Scientist: The target is a DUF2187 domain-containing protein from Oenococcus, and the binder is a nanobody. Both are numbered sequentially along the chains shown.

Target: MPLKPNELAEQNSRFRVGDVLLAEPYGGLQHPITGQVERIYEHSLLIEITDNQKDDQITVTEMNHRAVVPMDSVEIIKRGPKPKKTETDDDA

Starting nanobody, our first template: QVQLQESGGGLVQAGGSLRLSCAASGSDVSDFPMGWYRQAPGKQREFVAISGLRRIIYAGSVKGRFTISRDNAKNTVYLQMNSLEPEDTAVYYCNVYDEYTQYWGQGTQVTVSA

Predicted complex (target, then binder):
């Protein structure tokens, strides 16, 4: 089955699902946020917000702790687990 | 192993300036993000600035007043702090993000008097 556009973008991206990143303020946010990548698009990332400044707490709650952020607005601070593509059997 | 040593903290009057330095040793850190966090008494450690591989990001409370920079030849990151306010009083910590590991310095005290 051919890869969907977002699956192909993820395969070729410098990002991984599970990466933790700092992102510049986006939308109604006043401060940078820390988030974990859930999905990778061509030019943006869906992240779950895992840390935010107190002044942004109401806004983060209204966003349901999720944001779509531009790839050029973030820095990776922790890598997610390596993809398990072409899983080897125990003897591969 | 990376070891980080902060310096440049001190006592300064409100409106004044300080420049913090963080020298890294043990490994070349040129290819890793480096940043600054701070912790005031009784508060959680908070993000201040990061000099990333692709971008520099500042906390909203310091943007326009603080500038992070690097000298990779000296394996060192700096934080220039201008227009200091009493609310900037904290221990300032340098860190480096080595993909899966964070390394932290011991911190340097900055005290801003009214």
């Amino acid at each position: 089955m051919p890869l969907k556009p977002n699956e192909l973008a993820e395969q070729n991206s410098r990002f991984r699902v599970g990466d933790v990143l700092l992102a510049e303020p986006y939308g109604g946010l006043q401060h940078p946020i820390t988030g974990q990548v859930e999905r990778i698009y061509e030019h943006s990332l869906l992240i779950e917000i895992t840390d935010n400044q107190k002044d942004d707490q109401i806004t983060v709650t209204e966003m349901n702790h999720r944001a779509v952020v531009p790839m050029d607005s973030v820095e990776i601070i922790k890598r997610g687990p390596k993809p398990k593509k072409t899983e080897t059997d125990d003897d591969a | 192993q990376v070891q980080l040593q902060e310096s440049g903290g001190g006592l300064v009057q409100a409106g004044g300036s300080l420049r913090l330095s963080c020298a890294a040793s043990g490994s070349d850190v040129s290819d890793f993000p480096m940043g600054w966090y701070r912790q005031a008494p009784g508060k959680q450690r908070e993000f201040v600035a990061i000099s990333g591989l692709r971008r520099i990001i500042y906390a909203g409370s310091v943007k326009g007043r603080f500038t992070i920079s690097r000298d990779n030849a000296k394996n060192t990151v700096y934080l220039q702090m201008n227009s200091l306010e009493p609310e900037d009083t904290a221990v300032y910590y340098c860190n480096v993000y080595d993909e899966y590991t964070q390394y932290w310095g011991q911190g340097t005290q900055v005290t801003v008097s009214a």

Colleague: Everything we say about structure or binding comes from computation; nothing here was measured in a laboratory.

Scientist: Then take the first candidate, G52H/R54K. Both positions are in CDR2, the binder's second variable loop. One mutation puts a ring where there was no side chain, and the other swaps one positive residue for another. What happens?

Colleague: It is expected to be a far weaker binder, so the template stays. In the template, G52 makes only slight contact with the target's E75. R54 lies against the target's R14, despite their like charges, and its backbone hydrogen-bonds to E75. With both mutations the model no longer settles on a reliable way of docking, so there are no new contacts to compare. K54 keeps the positive charge, so the bulk added at G52 may be the problem, but the pair was only tried together.

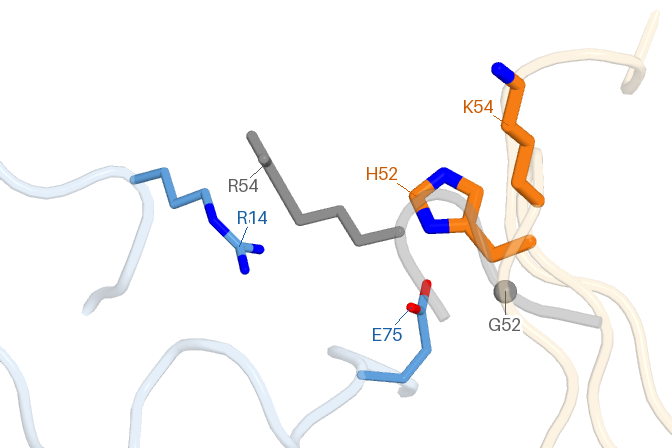
Close-up of G52H/R54K with the target's R14 and E75; the old side chains are gray, the new ones orange and the target's residues blue. Throughout, dashed lines are the polar contacts of just the one model drawn; the text counts only contacts that most of the models share.

Scientist: Next is R54E/I56L, also in CDR2. R54 faces a positive target residue, so what does a negative side chain do there, alongside a small reshaping at 56?

Colleague: The pair is expected to hurt, and the template is kept. Yet the contacts look good on paper: E54 forms a salt bridge with the target's R14 where there had been two like charges, and the backbone bond to E75 survives. Residue 56 touches the target's E24 only lightly, as I or as L. The contacts don't explain the loss. An attractive new salt bridge is no guarantee of stronger predicted binding.

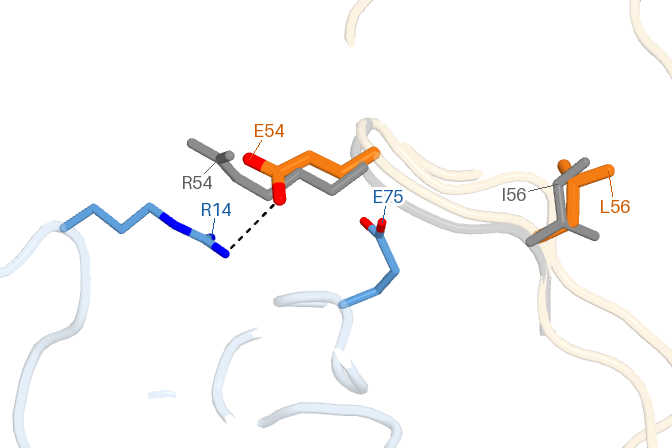
Close-up of R54E/I56L with the target's R14 and E75.

Scientist: What about I50M/R55N? The first exchanges one hydrophobic side chain for a longer, more flexible one. The second removes a positive charge.

Colleague: This candidate is expected to be a stronger binder, and it becomes the template. I50 packs only on the target's L22, while M50 reaches L22, E75 and I77. R55 had a salt bridge with the target's E24, and that is lost. N55 instead hydrogen-bonds through its side chain to the backbone of D72 and V74, packs on S73 and E75, and keeps its own backbone bond to E75. The wider hydrophobic contact of M50 may outweigh the lost salt bridge, though the two mutations can't be separated.

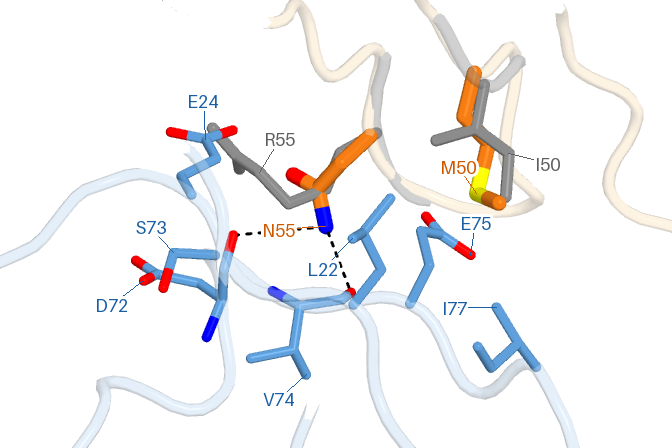
Close-up of I50M/R55N with the target's L22, E24, D72, S73, V74, E75 and I77.

Scientist: Now N55Y/Y97F, on that new template. Position 55 gets a large aromatic ring, and Y97, in the third variable loop, CDR3, loses its hydroxyl.

Colleague: It is expected to be a much weaker binder, so M50 and N55 stay in an unchanged template. N55 had been bonding to the backbone of the target's D72 and V74, and Y97 had been packing on I77. The prediction gives no trustworthy placement for the mutated binder. Tyrosine is much larger than asparagine and may not fit beside that strand, but Y97F could share the blame.

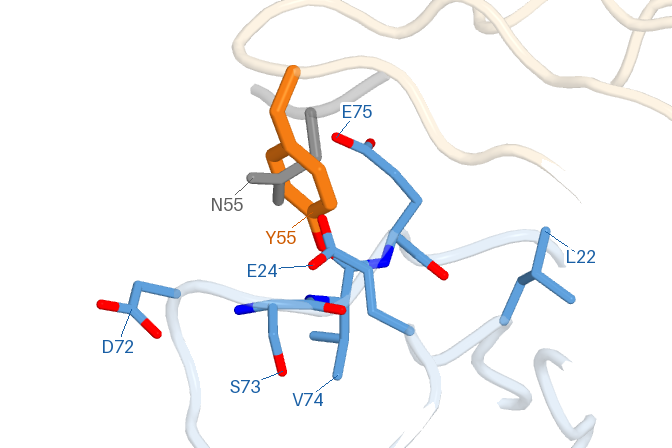
Close-up of N55Y, laid onto the earlier design's pose, with the target's L22, E24, D72, S73, V74 and E75.

Scientist: Y97F comes up again, this time with Y100V. Both are in CDR3, and both remove a hydroxyl. Does the pair do any better?

Colleague: No, it is expected to hurt, and the template remains as it is. F97 still packs on the target's I77, much as Y97 did. The visible change is at 100: Y100 hydrogen-bonds to the target's R16 and packs on R79, whereas V100 makes no lasting contact. The neighbouring binder residue E99 also loses its backbone bond to R79. Valine has neither a hydroxyl nor a ring, which probably accounts for the contacts lost at 100.

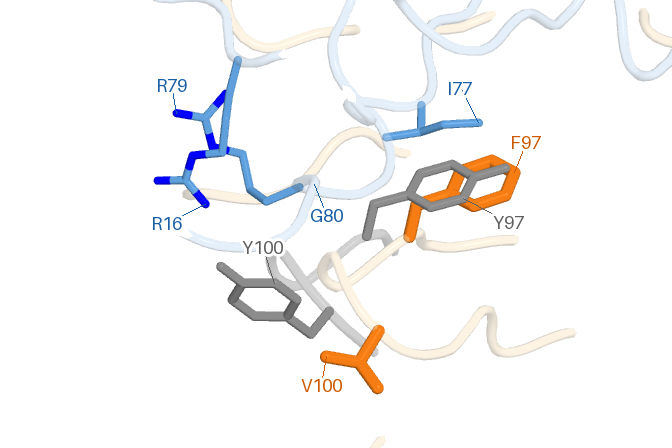
Close-up of Y97F/Y100V with the target's R16, I77, R79 and G80.

Scientist: Back to CDR2 with G52A/R54S. Alanine is the smallest step up from glycine, and serine gives up the arginine's charge and length.

Colleague: This pair is expected to be far weaker, and the template is retained. Again the model finds no dependable arrangement of the two proteins. What was at stake is the light touch of G52 on the target's E75, and R54's packing on R14. Serine is too short to replace arginine's reach, and even a methyl group at 52 may be unwelcome. The prediction doesn't say which matters more.

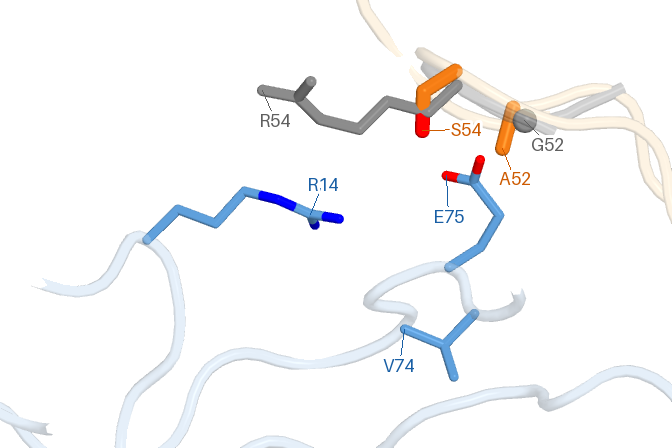
Close-up of G52A/R54S, laid onto the earlier design's pose, with the target's R14, V74 and E75.

Scientist: I57F/A59L enlarges two hydrophobic residues near the end of CDR2. Is there room for them?

Colleague: It seems so: the candidate is expected to be a stronger binder, and it is the new template. I57 packed on the target's L22, E24, P32 and E75. F57 gives up P32 but adds A23, S73 and V74. A59 had brushed H31 and P32, while L59 packs firmly on H31 and Q53. The binder's P33 also comes to rest on E75, although N55 loses its backbone bond and its packing there. The larger hydrophobic surfaces probably help, but the credit belongs to the pair.

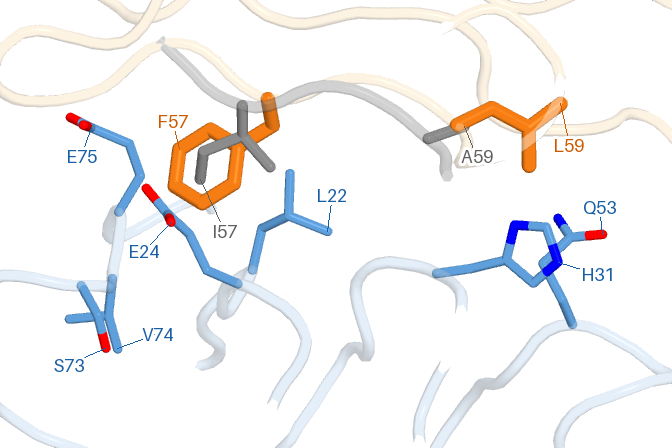
Close-up of I57F/A59L with the target's L22, E24, H31, Q53, S73, V74 and E75.

Scientist: With F57 and L59 in place, consider L53W/Y100H: a bulky ring in CDR2, and a smaller, more polar one in CDR3.

Colleague: Together they are expected to hurt badly, so neither is adopted. W53 keeps the backbone bond to the target's E75 but loses L53's packing on it. H100 loses both the hydrogen bond to R16 and the packing on R79, and E99 drops its backbone bond to R79. There are gains: the binder's E46 bonds to Q53, Y97 packs on R79 and Q102 bonds to the backbone of I77. They evidently don't compensate in the prediction.

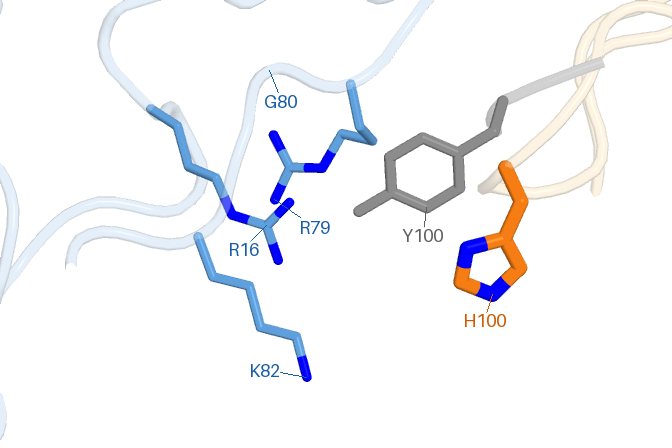
Close-up of Y100H with the target's R16, R79, G80 and K82.

Scientist: L53I/Y97T is gentler at 53, but it takes the aromatic ring away from 97.

Colleague: It is still expected to be a weaker binder, though not drastically so, and the template stands. I53 holds the backbone bond to the target's E75 without L53's packing on it. T97 still touches I77. Threonine offers less hydrophobic surface than tyrosine, which may contribute, but the listed contacts change little.

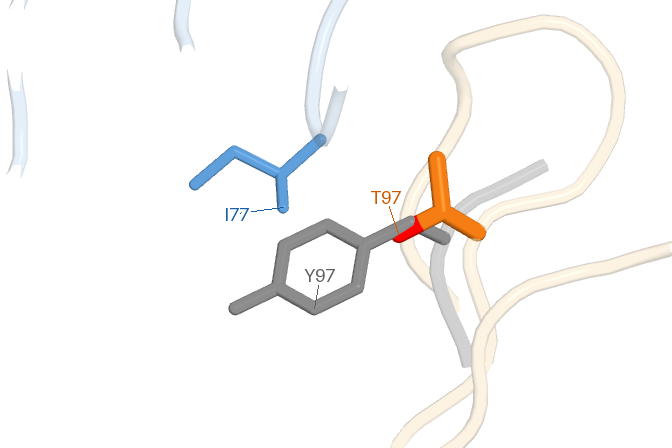
Close-up of Y97T with the target's I77.

Scientist: G52R/Y58L puts a long, charged side chain at 52 and replaces an aromatic residue at 58. The target's E75 is close by, so could the arginine pair with it?

Colleague: No such pairing can be read from the prediction. The candidate is expected to be much weaker, the docking is left unresolved, and the template carries on. Before the change, G52 only grazed E75 and Y58 only grazed P32. A positive charge near a negative target residue doesn't rescue this candidate; the size of arginine may be the obstacle, with Y58L as a possible accomplice.

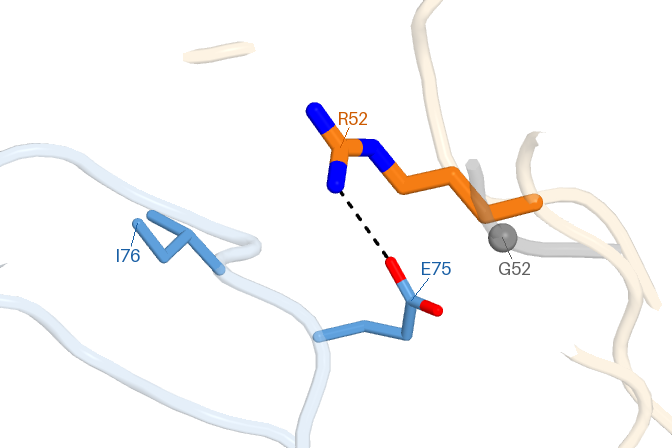
Close-up of G52R with the target's E75 and I76.

Scientist: F57I/Y100F reverses the change at 57 and removes the hydroxyl at 100. How does that come out?

Colleague: About level with the template, which is kept. I57 loses the target's A23, S73 and V74 but regains P32, and N55 recovers its backbone bond to E75 and its packing there. P33 lets go of E75. F100 loses Y100's contacts with R16 and R79. Gains and losses may simply cancel, so this doesn't show that either mutation is neutral by itself.

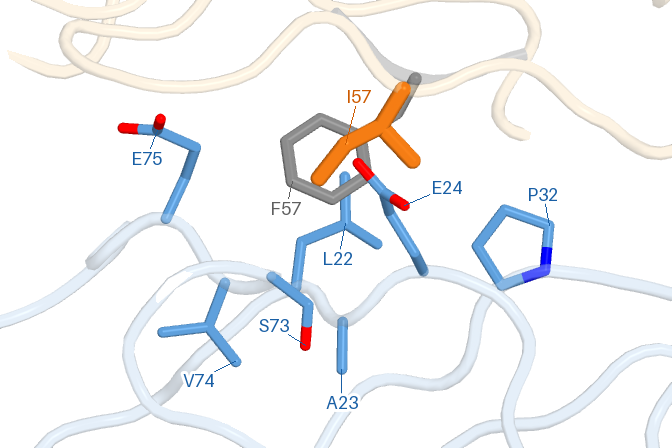
Close-up of F57I with the target's L22, A23, E24, P32, S73, V74 and E75.

Scientist: G52D/I56L tries a negative side chain at 52, with the small change at 56 we've already met.

Colleague: It is expected to be a far weaker binder, and the template is unchanged. No reliable pose emerges. G52 and I56 make only marginal contacts, with the target's E75 and E24, so lost contacts are a poor explanation. An aspartate near E75 would add like-charge repulsion, which is a plausible reason, though I56L may also play a part.

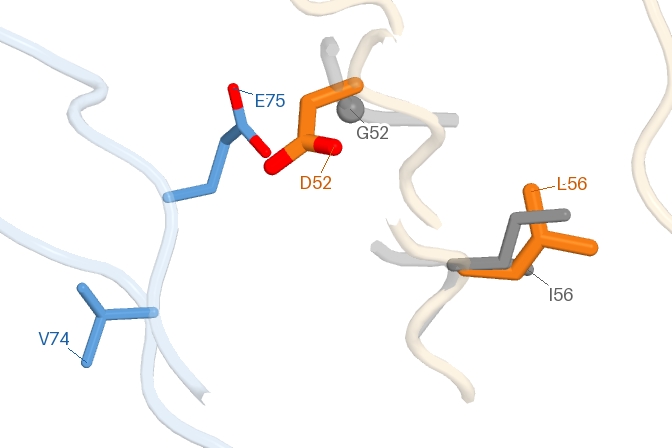
Close-up of G52D/I56L, laid onto the earlier design's pose, with the target's V74 and E75.

Scientist: M50Y/E99I changes both loops: an aromatic residue for methionine, and a hydrophobic one for glutamate.

Colleague: That is expected to hurt severely, so M50 and E99 remain. M50 was packing on the target's L22, E75 and I77; E99 was packing on R79 and bonding to it backbone to backbone. The model can't place the altered binder with any confidence. E99I removes a negative charge beside a positive target residue, and tyrosine is a stiffer, bulkier fit than methionine. Either could matter.

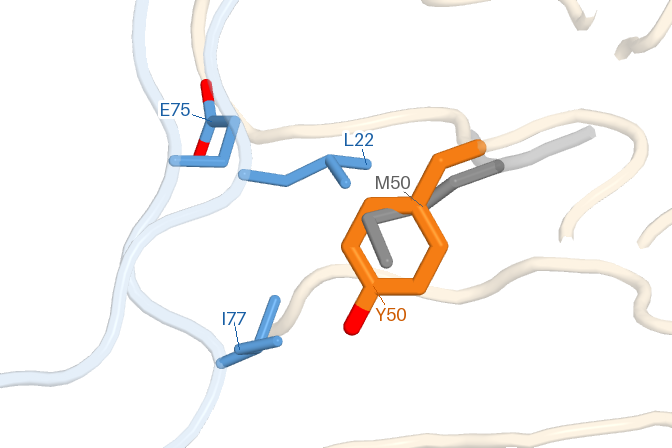
Close-up of M50Y with the target's L22, E75 and I77.

Scientist: L53T/F57L makes 53 smaller and more polar, and swaps the ring at 57 for a branched chain.

Colleague: The prediction is a large loss, and the template holds. T53 does gain a side-chain hydrogen bond to the target's E75 and keeps the backbone one. But L57 no longer reaches A23, P33 leaves E75, N55 loses its bond to the backbone of D72, and L59 comes off H31. N55 does pick up contacts with D72 and E75. The reduced hydrophobic contact probably costs more than the extra polar bonds return.

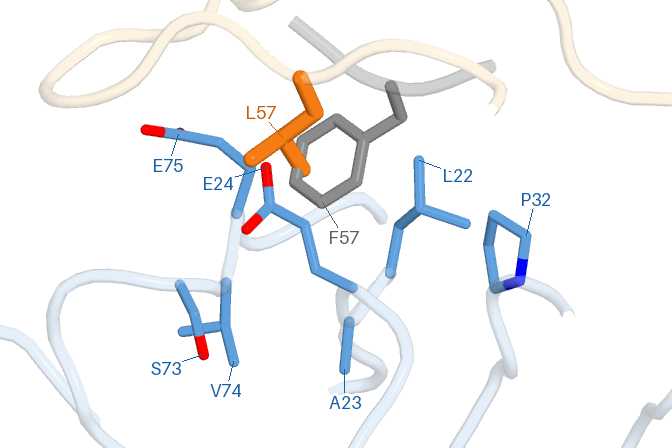
Close-up of F57L with the target's L22, A23, E24, P32, S73, V74 and E75.

Scientist: F57L appears again in R54Y/F57L. Does a tyrosine at 54 change the picture?

Colleague: Not for the better: this one too is expected to be far weaker, and it is set aside. Y54 packs on the target's R14 and E75 and keeps its backbone bond to E75. The binder's Q44 and R45 also gain contacts around Q53 and K54. Yet the losses at P33, N55 and L59 recur, as does the loss of A23. They accompany F57L both times, which makes it a suspect, but it was never tried alone.

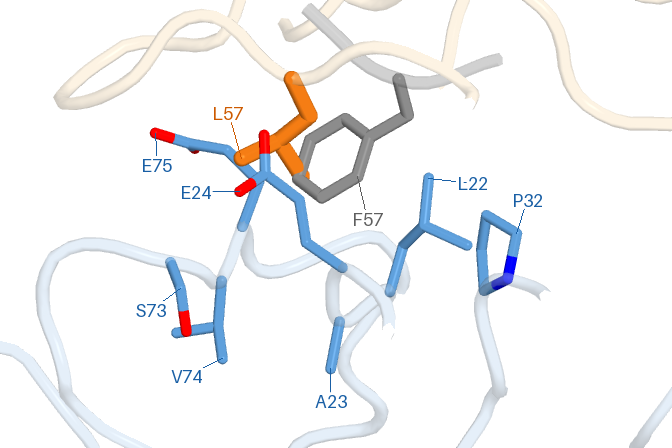
Close-up of F57L with the target's L22, A23, E24, P32, S73, V74 and E75.

Scientist: N55V/F57I puts a small hydrophobic residue at 55 and returns 57 to isoleucine. What is the effect?

Colleague: It is expected to help, and V55 and I57 enter the template. N55 had kept only its side-chain bond to the backbone of the target's D72. V55 gives that up, but packs on S73, V74 and E75 and has a backbone bond to E75. I57 packs on L22, A23, E24 and P32, while P33 loses E75. Valine's compact hydrophobic side chain probably suits the V74 region, but the mutations came together.

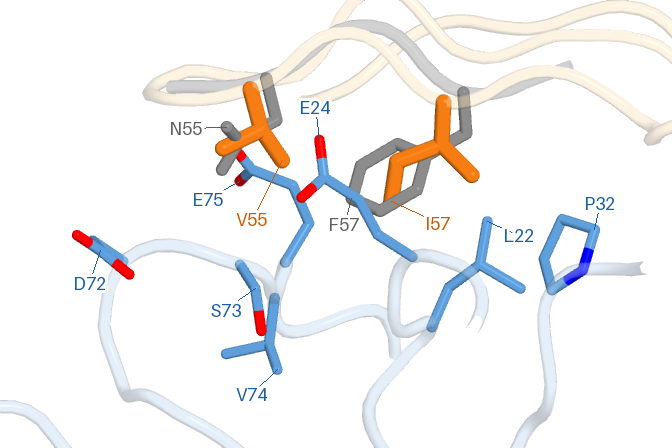
Close-up of N55V/F57I with the target's L22, E24, P32, D72, S73, V74 and E75.

Scientist: Then M50L/T101G: a shorter hydrophobic side chain at 50, and glycine at a CDR3 position.

Colleague: Little difference is expected, so the template keeps M50 and T101. L50 still packs on the target's L22 and E75 but loses I77, while P33 regains E75. Residue 101 has no steady contact either way. Leucine is hydrophobic like methionine, which may be why the exchange is tolerated.

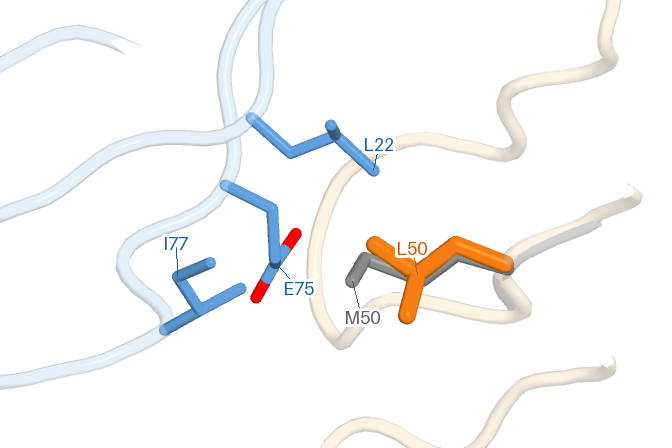
Close-up of M50L with the target's L22, E75 and I77.

Scientist: And L59Y/Y100E, with an aromatic residue at 59 and a negative one at 100?

Colleague: It is expected to be a far weaker binder, and the template stays put. Y59 still packs on the target's H31 and Q53, just as L59 did. E100 loses the bond to R16 and the packing on R79, although an opposite charge might have been expected to suit those arginines. The lost contacts at 100 are the likelier reason, but Y59 isn't cleared.

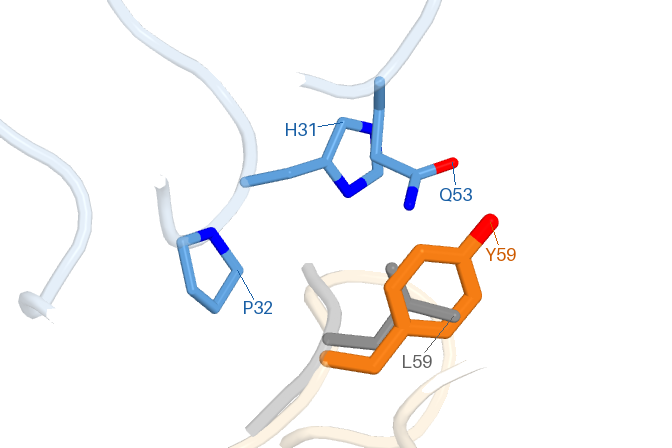
Close-up of L59Y with the target's H31, P32 and Q53.

Scientist: So which design is the best overall?

Colleague: The template that came out of N55V/F57I. It is expected to be a far stronger binder than the start, and differs from it by I50M, R55V and A59L. I57 is back to its original residue.

Best design: QVQLQESGGGLVQAGGSLRLSCAASGSDVSDFPMGWYRQAPGKQREFVAMSGLRVIIYLGSVKGRFTISRDNAKNTVYLQMNSLEPEDTAVYYCNVYDEYTQYWGQGTQVTVSA

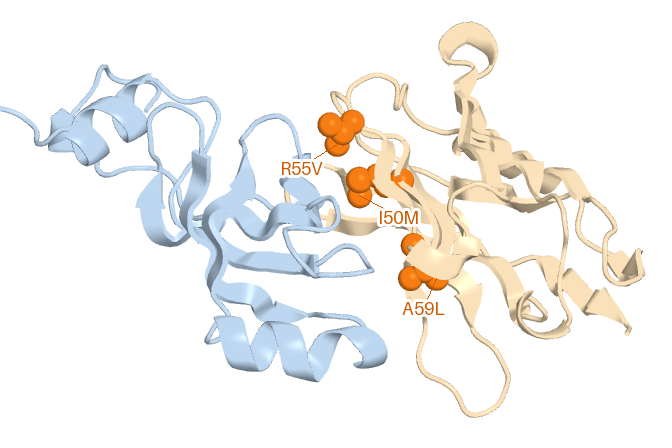
The whole final complex, with the target in pale blue, the binder in pale orange and the side chains that differ from the start as orange spheres.

Scientist: What does this target want from a binder, then?

Colleague: The predictions favor a hydrophobic CDR2 set against the target's L22 and the strand around V74 to I77. Position 50 wants a flexible or branched hydrophobic residue: M serves well, L about equally, and the one candidate with Y fails. Position 55 does well with compact N or V, whereas the candidate with Y does badly. At 57, I and F both appear in improved designs, but both candidates with L lose heavily. At 59, L is in the improved designs, reaching H31 and Q53.

Scientist: And which positions are best left alone?

Colleague: G52 first. H, A, R and D there all come with large predicted losses, each beside another mutation, so the safest reading is to keep glycine. L53 and R54 also look worth keeping, since every candidate changing them is predicted to be weaker, even when a salt bridge or hydrogen bond is gained. In CDR3, keep Y97 against I77, E99 beside R79, and Y100 for R16 and R79. V, H and E at 100 all accompany losses; F comes out level, but only alongside F57I. Because the mutations were paired, these remain leanings rather than proven rules. The broad lesson is to extend compact hydrophobic contact in CDR2, avoid bulk at 52, and not trade a fitting contact for a new charge or polar bond just because it looks attractive.